# Redesigning a minibinder against ferrous iron transport protein A

The target was ferrous iron transport protein A from Actinomycetes.

Target sequence: MVVLRDCPPGADMTLRAVVAGGRERLRLVELGFVPGARIRVVGRHGASGLVVAVEDTRVALNARTGAALVVEPRP

Starting binder sequence: MSEEISADEAFDIIASAAQGEDDPEDEELIVEAVKVFLEETGNERELLEYILAGRSVEIAEELFELAKKFLDDDELVEEAKEEIERLRKKLNQ

Backbone model:
């Protein structure tokens, strides 16, 4: 398992865990980050910024959030 | 004179706002990040894509209103308004 921030562009991933609590976790769930969700890395900005597709909706992620999303490559 | 935010920092601030983080960022900081992003990239379409990338209509509207005064392309502004309306309708299904 890896964090989403470390995934290369084009990677097709499944969300396994959200390492956040409280309101932060709820907000990520509202953005579509639930365990089992399909995530594709669309692109990067700089060393740490990410744009991903979550269930076909693009979401811009800061570095902290990209490090909080534990993902697994699809077979 | 080295107090300006970098383009990477500007993206990070915009992304954090679009994600709807709970702690309110200073609106002045968000506005500066939008300004720096546009100065560095010149890409109003890309900025609007990031603002609208969140799944929260309320957040997208707030960020659009903050960015709108820095946008010169009236057609893109109208496209963004239409997309916000599409997001609102999707939530009301």
């Amino acid at each position: 398992m890896v964090v989403l921030r470390d995934c290369p562009p084009g990677a097709d991933m499944t969300l396994r865990a959200v390492v956040a609590g409280g309101r932060e976790r709820l907000r990520l769930v509202e953005l579509g980050f639930v365990p089992g969700a399909r995530i594709r890395v669309v692109g990067r900005h700089g060393a740490s910024g990410l744009v991903v597709a979550v269930e076909d909706t693009r979401v811009a992620l800061n570095a902290r959030t990209g490090a909080a999303l534990v993902v697994e490559p699809r077979p | 004179m080295s107090e300006e935010i970098s383009a990477d920092e500007a993206f990070d601030i915009i992304a954090s706002a679009a994600q709807g983080e709970d702690d309110p960022e200073d609106e002045e900081l968000i506005v500066e990040a939008v300004k720096v992003f546009l100065e560095e990239t010149g890409n109003e379409r890309e900025l609007l894509e990031y603002i609208l990338a969140g799944r929260s209509v309320e957040i997208a509207e707030e960020l659009f209103e903050l960015a709108k005064k820095f946008l010169d392309d009236d057609e893109l502004v109208e496209e963004a308004k239409e997309e916000i309306e599409r997001l609102r309708k999707k939530l009301n299904q």

Nothing was measured in a laboratory: every structure and outcome here was a computed prediction.

## Trial 1

The first trial changed the binder's phenylalanine 11 to isoleucine, in helix 1, and glycine 20 to aspartate, in the following loop. Neither had assignable contacts, since the starting design could not be placed reliably on the target. The variant ranked worse, leaving the starting design as the incumbent, the best so far. It also lacked a reliable placement, so no contact explained the loss.

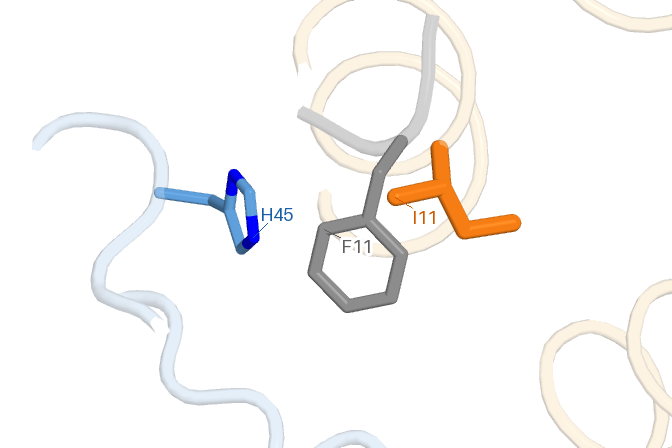
Phenylalanine 11 to isoleucine near target His45, with the old binder overlaid on the new pose, the old side chain gray, the new orange and the target blue. Dashes in these pictures mark polar contacts in a single prediction; only those that persist from model to model count as bonds in the text.

## Trial 2

This trial changed glutamate 46 to leucine, in helix 3, and glycine 54 to alanine, in a loop, again without known contacts. The pair was predicted to improve binding and was carried forward. Leu46 rested against target Gly43, while Ala54 made no lasting contact. Leucine may suit the exposed strand at a glycine better than a carboxylate does, and alanine may stiffen the loop, but their effects were not separated.

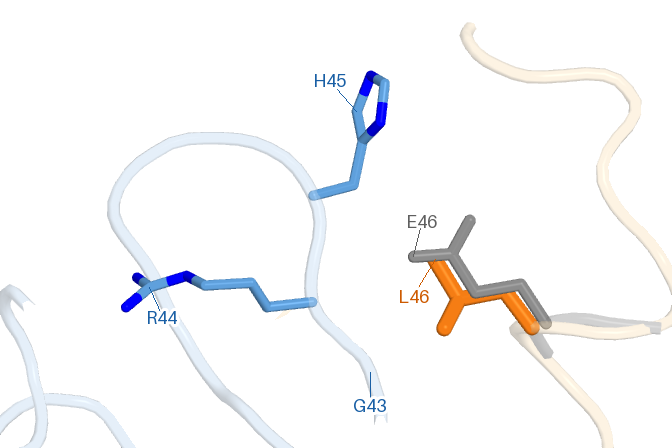
Glutamate 46 to leucine beside target Gly43, Arg44 and His45, with the old binder overlaid on the new pose.

## Trial 3

Two loop changes followed: glycine 20 to asparagine and glutamate 21 to arginine. Gly20 had grazed target Arg27, and Glu21 had formed a hydrogen bond with target Asn62 and a salt bridge with Arg64. The variant ranked far worse and was discarded. It had no dependable pose, plausibly because arginine turned attraction to target Arg64 into repulsion, though losing glycine's flexibility could also have mattered.

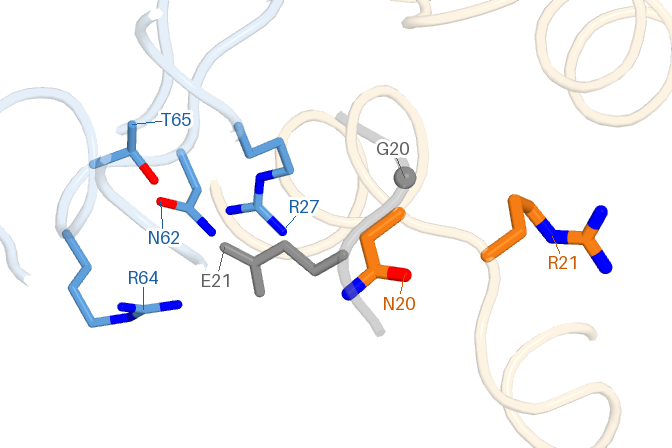
Glutamate 21 to arginine and glycine 20 to asparagine, overlaid on the earlier pose near target Arg27, Asn62 and Arg64.

## Trial 4

The changes were serine 6 to aspartate, serine 16 to aspartate and lysine 68 to glutamate. Only Ser16, in helix 1, had engaged the target, hydrogen-bonding to its Asn62. Together they were predicted to impair binding severely, and the incumbent stayed. Placement became uncertain, perhaps because aspartate cannot donate a hydrogen bond as serine can, or because of the added negative charge.

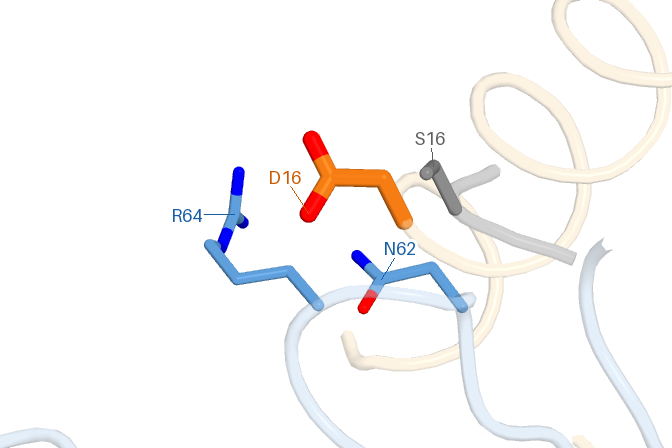
Serine 16 to aspartate near target Asn62 and Arg64.

## Trial 5

Next came alanine 15 to aspartate and alanine 53 to aspartate. Ala15 had lain against target Asn62. Ala53, in helix 3, had nestled among target Val51, Arg58, Val59 and Ala60, sharing a backbone hydrogen bond with the last. Expected to be a much weaker binder, the variant was dropped. No clear pose remained, and burying charge at either close contact was a likely cause.

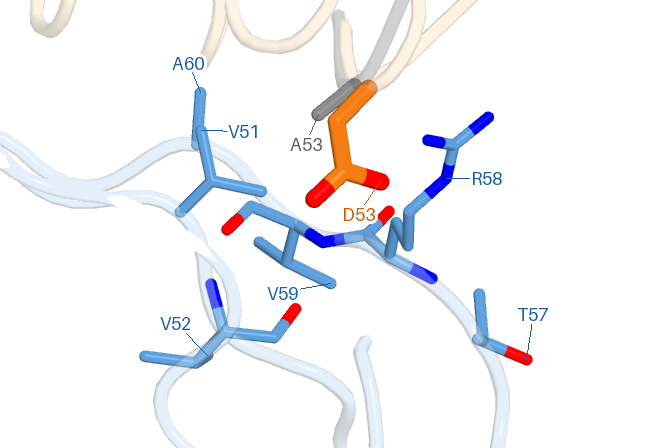
Alanine 53 to aspartate, overlaid on the earlier pose near target Val51, Arg58, Val59 and Ala60.

## Trial 6

This trial combined phenylalanine 11 to histidine, aspartate 12 to asparagine and glycine 20 to threonine. Phe11 had touched target His45 and Ser48, and Gly20 had brushed target Arg27. Asp12 had met target Asn62 and hydrogen-bonded to the Ala63 backbone. The combination ranked far below the incumbent. Without a trustworthy pose, altered helix 1 contacts could not be distinguished from a less flexible loop as the cause.

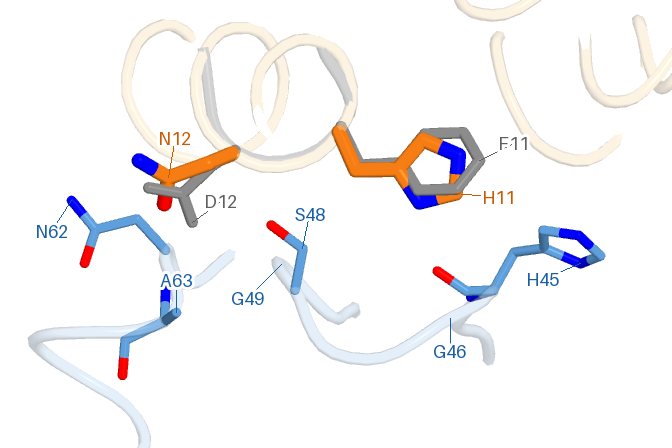
Aspartate 12 to asparagine and phenylalanine 11 to histidine, overlaid on the earlier pose near target His45, Ser48 and Asn62.

## Trial 7

Aspartate 12 to asparagine, facing target Asn62 and Ala63, was now paired with aspartate 23 to isoleucine, at a loop position without steady contact. The pair was predicted to diminish binding greatly and was set aside. The variant could not be positioned reliably. A hydrophobic residue might have disturbed the loop, but neither change was tested alone.

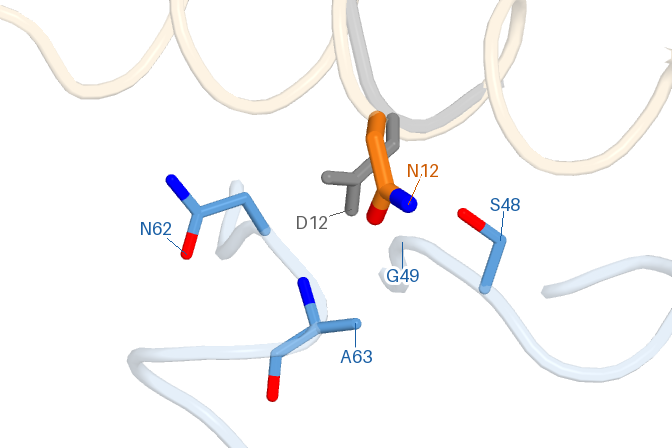
Aspartate 12 to asparagine, overlaid on the earlier pose near target Ser48, Asn62 and Ala63.

## Trial 8

Helix 1 received aspartate 8 to leucine, phenylalanine 11 to asparagine and alanine 15 to phenylalanine. Asp8 had touched target Ser48, Phe11 target His45 and Ser48, and Ala15 target Asn62. The result was a far poorer predicted binder than the incumbent. Its pose was unresolved; a bulky ring at position 15 might have pushed the helix away, although all three changes altered contact residues.

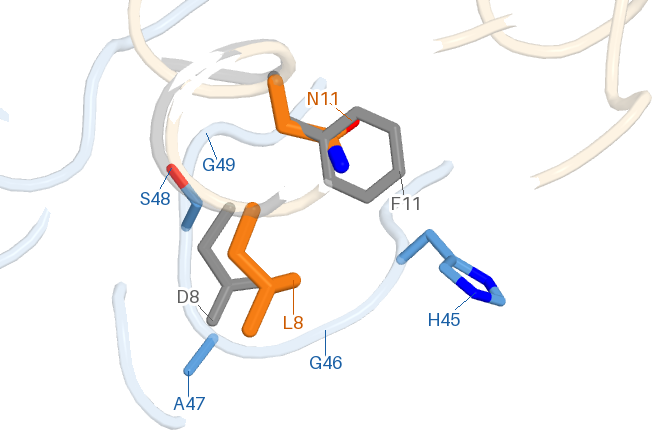
Aspartate 8 to leucine and phenylalanine 11 to asparagine, overlaid on the earlier pose near target His45 and Ser48.

## Trial 9

The changes were aspartate 8 to asparagine, glutamine 19 to histidine and glutamate 49 to valine. Asp8 had met target Ser48, and Glu49 had skimmed target Val42, Gly43 and Val51. Gln19 had lain against target Leu61 and Thr65, hydrogen-bonding to Thr65 and the Asn62 backbone. This variant ranked far worse and was not kept. It lacked a settled pose, possibly because a rigid histidine ring could not reproduce glutamine's hydrogen bonds.

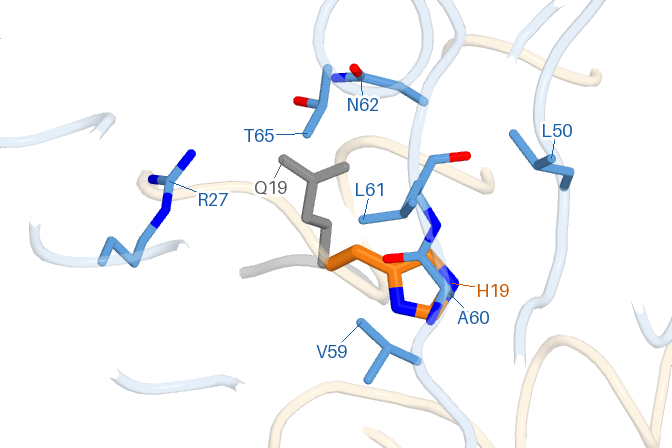
Glutamine 19 to histidine, overlaid on the earlier pose near target Leu61, Asn62 and Thr65.

## Trial 10

This trial changed alanine 15 to histidine, leucine 46 to glutamine and alanine 53 to tryptophan. The old residues had touched target Asn62, Gly43 and the strand surface around Ala60, respectively. Predicted binding was sharply impaired, and the incumbent held. No credible placement emerged, suggesting that large rings did not fit where methyl groups had sat; a polar residue at 46 may have added to the loss.

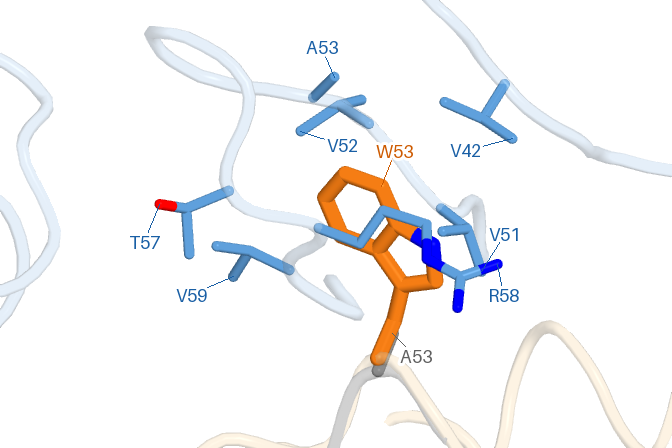
Alanine 53 to tryptophan, overlaid on the earlier pose near target Val51, Arg58 and Val59.

## Trial 11

Phenylalanine 11 to histidine came with tyrosine 50 to methionine and glutamate 83 to lysine. Phe11 had touched target His45 and Ser48, while Glu83 had no steady partner. Tyr50, in helix 3, had covered target Gly49, Leu50 and Val51, hydrogen-bonding to the Gly49 backbone. The variant ranked worse and was dropped.

His11 now met target Gly49, and Met50 and Ala15 met target Ala60, while Ala53 lost target Val51. A flexible methionine may have covered the strand less well than an aromatic ring.

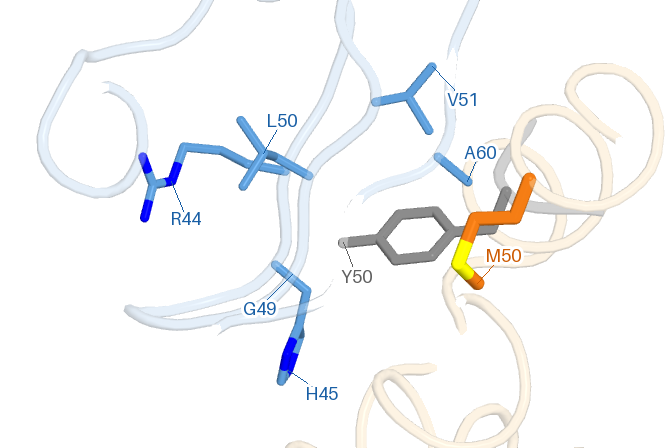
Tyrosine 50 to methionine near target Gly49, Leu50, Val51 and Ala60.

## Trial 12

Next were serine 16 to aspartate, tyrosine 50 to phenylalanine and phenylalanine 70 to tyrosine. Ser16 and Tyr50 had hydrogen-bonded to target Asn62 and Gly49, respectively; Phe70 had no lasting contact. The set was predicted to diminish binding greatly and was rejected. As in trial 4, the pose became uncertain, casting suspicion on the shared Asp16.

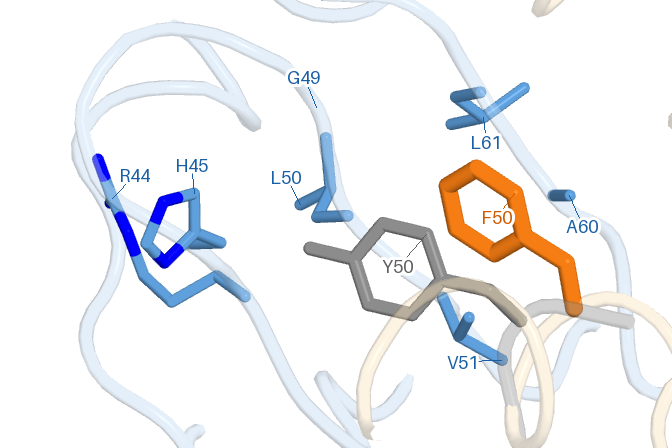
Tyrosine 50 to phenylalanine near target Gly49, Leu50 and Val51.

## Trial 13

Tyrosine 50 to phenylalanine, over target Gly49 to Val51, was joined by glutamate 28 to aspartate and leucine 87 to lysine, both at noncontacting helical positions. The variant ranked better and became the incumbent. Phe50 lost the hydrogen bond but kept the packing and added target Ala60, while Phe11 gained target Gly49. The ring therefore seemed more important than the hydroxyl, although the other changes may have contributed.

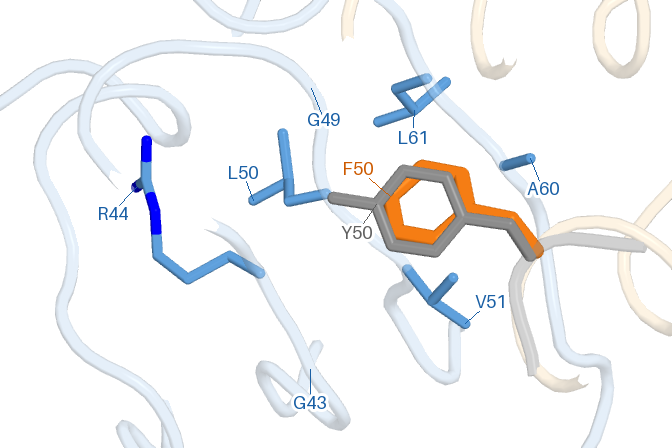
Tyrosine 50 to phenylalanine beside target Gly49, Leu50, Val51 and Ala60.

## Trial 14

This trial paired phenylalanine 11 to isoleucine with aspartate 12 to asparagine. Phe11 had lain against target His45, Ser48 and Gly49, and Asp12 had engaged target Asn62 and Ala63. The pair was predicted to boost binding greatly and was adopted.

Ile11 only grazed target His45 and Gly49, Asn12 kept aspartate's contacts and added target Ser48, and Phe50 left target Ala60. A smaller residue at 11 may have let helix 1 settle differently. Both changes had appeared in losing variants, so any benefit seemed to depend on context.

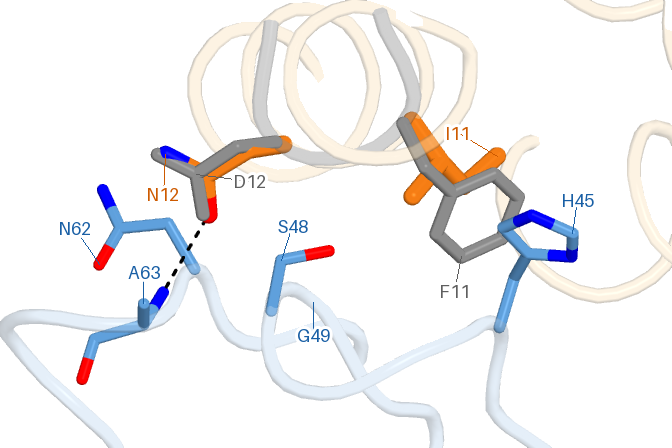
Aspartate 12 to asparagine and phenylalanine 11 to isoleucine near target His45, Ser48, Asn62 and Ala63.

## Trial 15

The changes were threonine 41 to isoleucine, alanine 53 to valine and arginine 55 to alanine. Thr41 had brushed target His45, and Ala53 had fitted against the target's strands. Loop residue Arg55 had formed a salt bridge with target Glu30 while touching the like-charged Arg27. The variant was expected to be a far weaker binder, so the incumbent remained. No firm pose survived; even valine may have crowded position 53, or the salt bridge may have been needed.

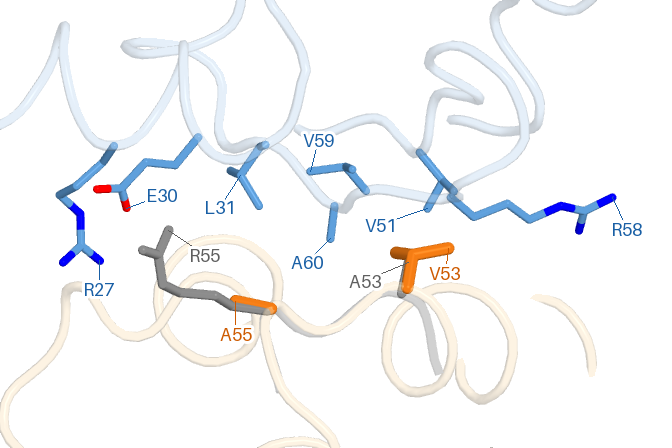
Alanine 53 to valine and arginine 55 to alanine, overlaid on the earlier pose near target Arg27, Glu30 and Ala60.

## Trial 16

Asparagine 12 to aspartate was combined with glutamate 49 to leucine, in helix 3. Asn12 had contacted target Ser48, Asn62 and Ala63, while Glu49 had lightly touched target Val42 and Val51. The pair ranked far worse and was discarded. The variant had no reliable placement, and the earlier contacts offered no clear explanation.

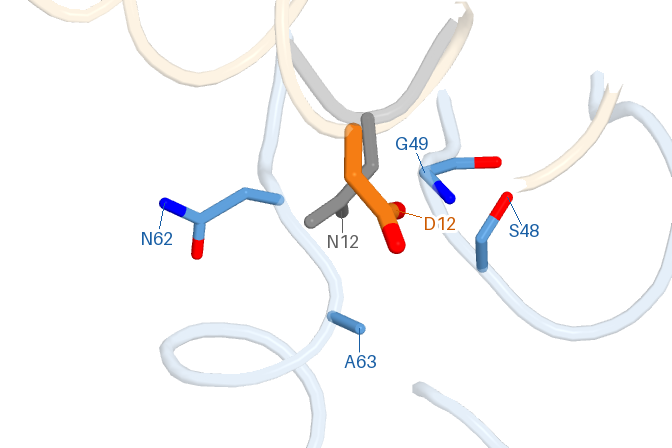
Asparagine 12 to aspartate, overlaid on the earlier pose near target Ser48, Asn62 and Ala63.

## Trial 17

This trial changed alanine 15 to glycine, phenylalanine 37 to leucine and phenylalanine 50 to tyrosine. Ala15 had touched target Asn62, Phe37 in helix 2 had met target His45, and Phe50 had covered target Gly49 to Val51. A much poorer predicted binder resulted, and the incumbent stood. The pose was indeterminate. Glycine may have loosened helix 1, leucine reduced packing, or tyrosine's hydroxyl fitted poorly.

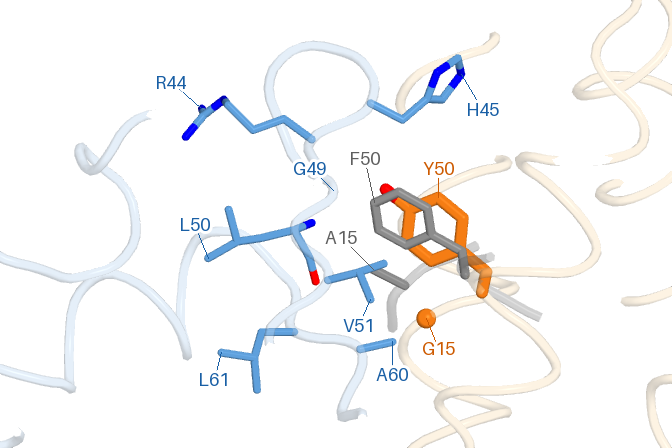
Phenylalanine 50 to tyrosine and alanine 15 to glycine near target Gly49, Val51 and Ala60.

## Trial 18

Asparagine 12 to aspartate, facing target Ser48, Asn62 and Ala63, came with glutamate 82 to lysine, at a noncontacting position in helix 5. Predicted binding was essentially unchanged, and the incumbent was retained. Asp12 touched target Asn62 and hydrogen-bonded to the Gly49 and Ala63 backbones, while Asp8 gained a hydrogen bond to target His45. Position 12 apparently could accommodate either an acid or an amide.

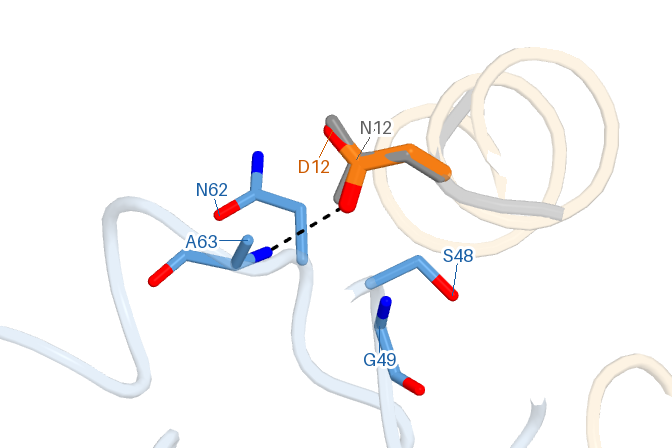
Asparagine 12 to aspartate near target Gly49, Asn62 and Ala63.

## Trial 19

The changes were methionine 1 to asparagine, asparagine 12 to aspartate and glutamate 49 to leucine. Met1 had no steady contact, Asn12 had engaged target Ser48, Asn62 and Ala63, and Glu49 had skimmed target Val42 and Val51. The combination was predicted to improve binding and became the incumbent.

Leu49 packed against target Val42, Val51 and Arg58, Asp12 kept asparagine's contacts, and Asp8 hydrogen-bonded to target His45. Leucine plausibly suited the valine patch. Yet trial 16 differed only in retaining Met1 and ranked far worse, a gap the contacts did not explain, so that interpretation remained tentative.

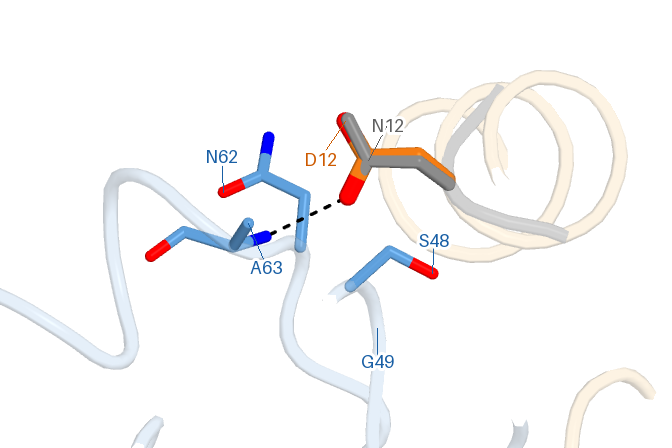
Asparagine 12 to aspartate near target Ser48, Asn62 and Ala63.

## The final design and the target's preferences

The design from trial 19 was the best overall and ranked far better than the start. It carried Asn1, Ile11, Asp28, Leu46, Leu49, Phe50, Ala54 and Lys87, with position 12 restored to aspartate.

Final binder sequence: NSEEISADEAIDIIASAAQGEDDPEDEDLIVEAVKVFLEETGNERLLLLFILAARSVEIAEELFELAKKFLDDDELVEEAKEEIERKRKKLNQ

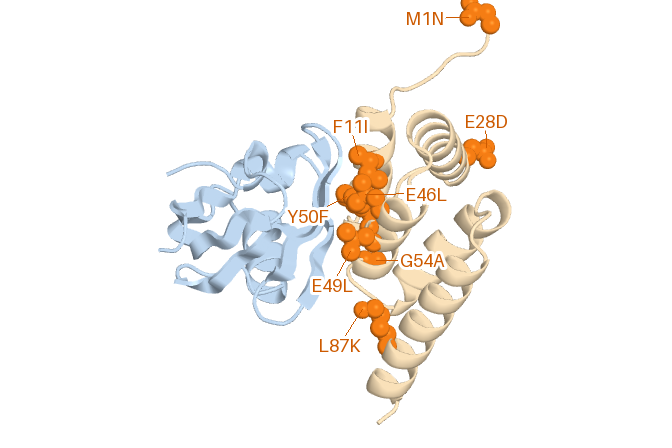
The final complex, with the target pale blue, the binder pale orange and side chains differing from the start shown as orange spheres.

The predictions favored a nonpolar face on helix 3 against the target's strands: leucines at 46 and 49 near target Gly43 and Val42, phenylalanine at 50 over target Gly49 to Val51, and a small alanine at 53, where the two backbones hydrogen-bonded. Nearby, Phe37 rested on target His45.

Along helix 1, they favored isoleucine at 11 in the later designs, and small or polar residues around target Asn62: aspartate or asparagine at 12, alanine at 15, serine at 16 and glutamine at 19. Complementary loop charges completed the interface, pairing Glu21 with target Arg64, Asp22 with target Arg23 and Arg27, and Arg55 with target Glu30.

The predictions disfavored variants with bulk or charge at 15 or 53, aspartate at 16, a replacement for Gly20, or a lost salt bridge at 21 or 55. Because every trial combined changes, these preferences were inferences, best supported where several variants agreed, as in keeping alanine at 15 and 53.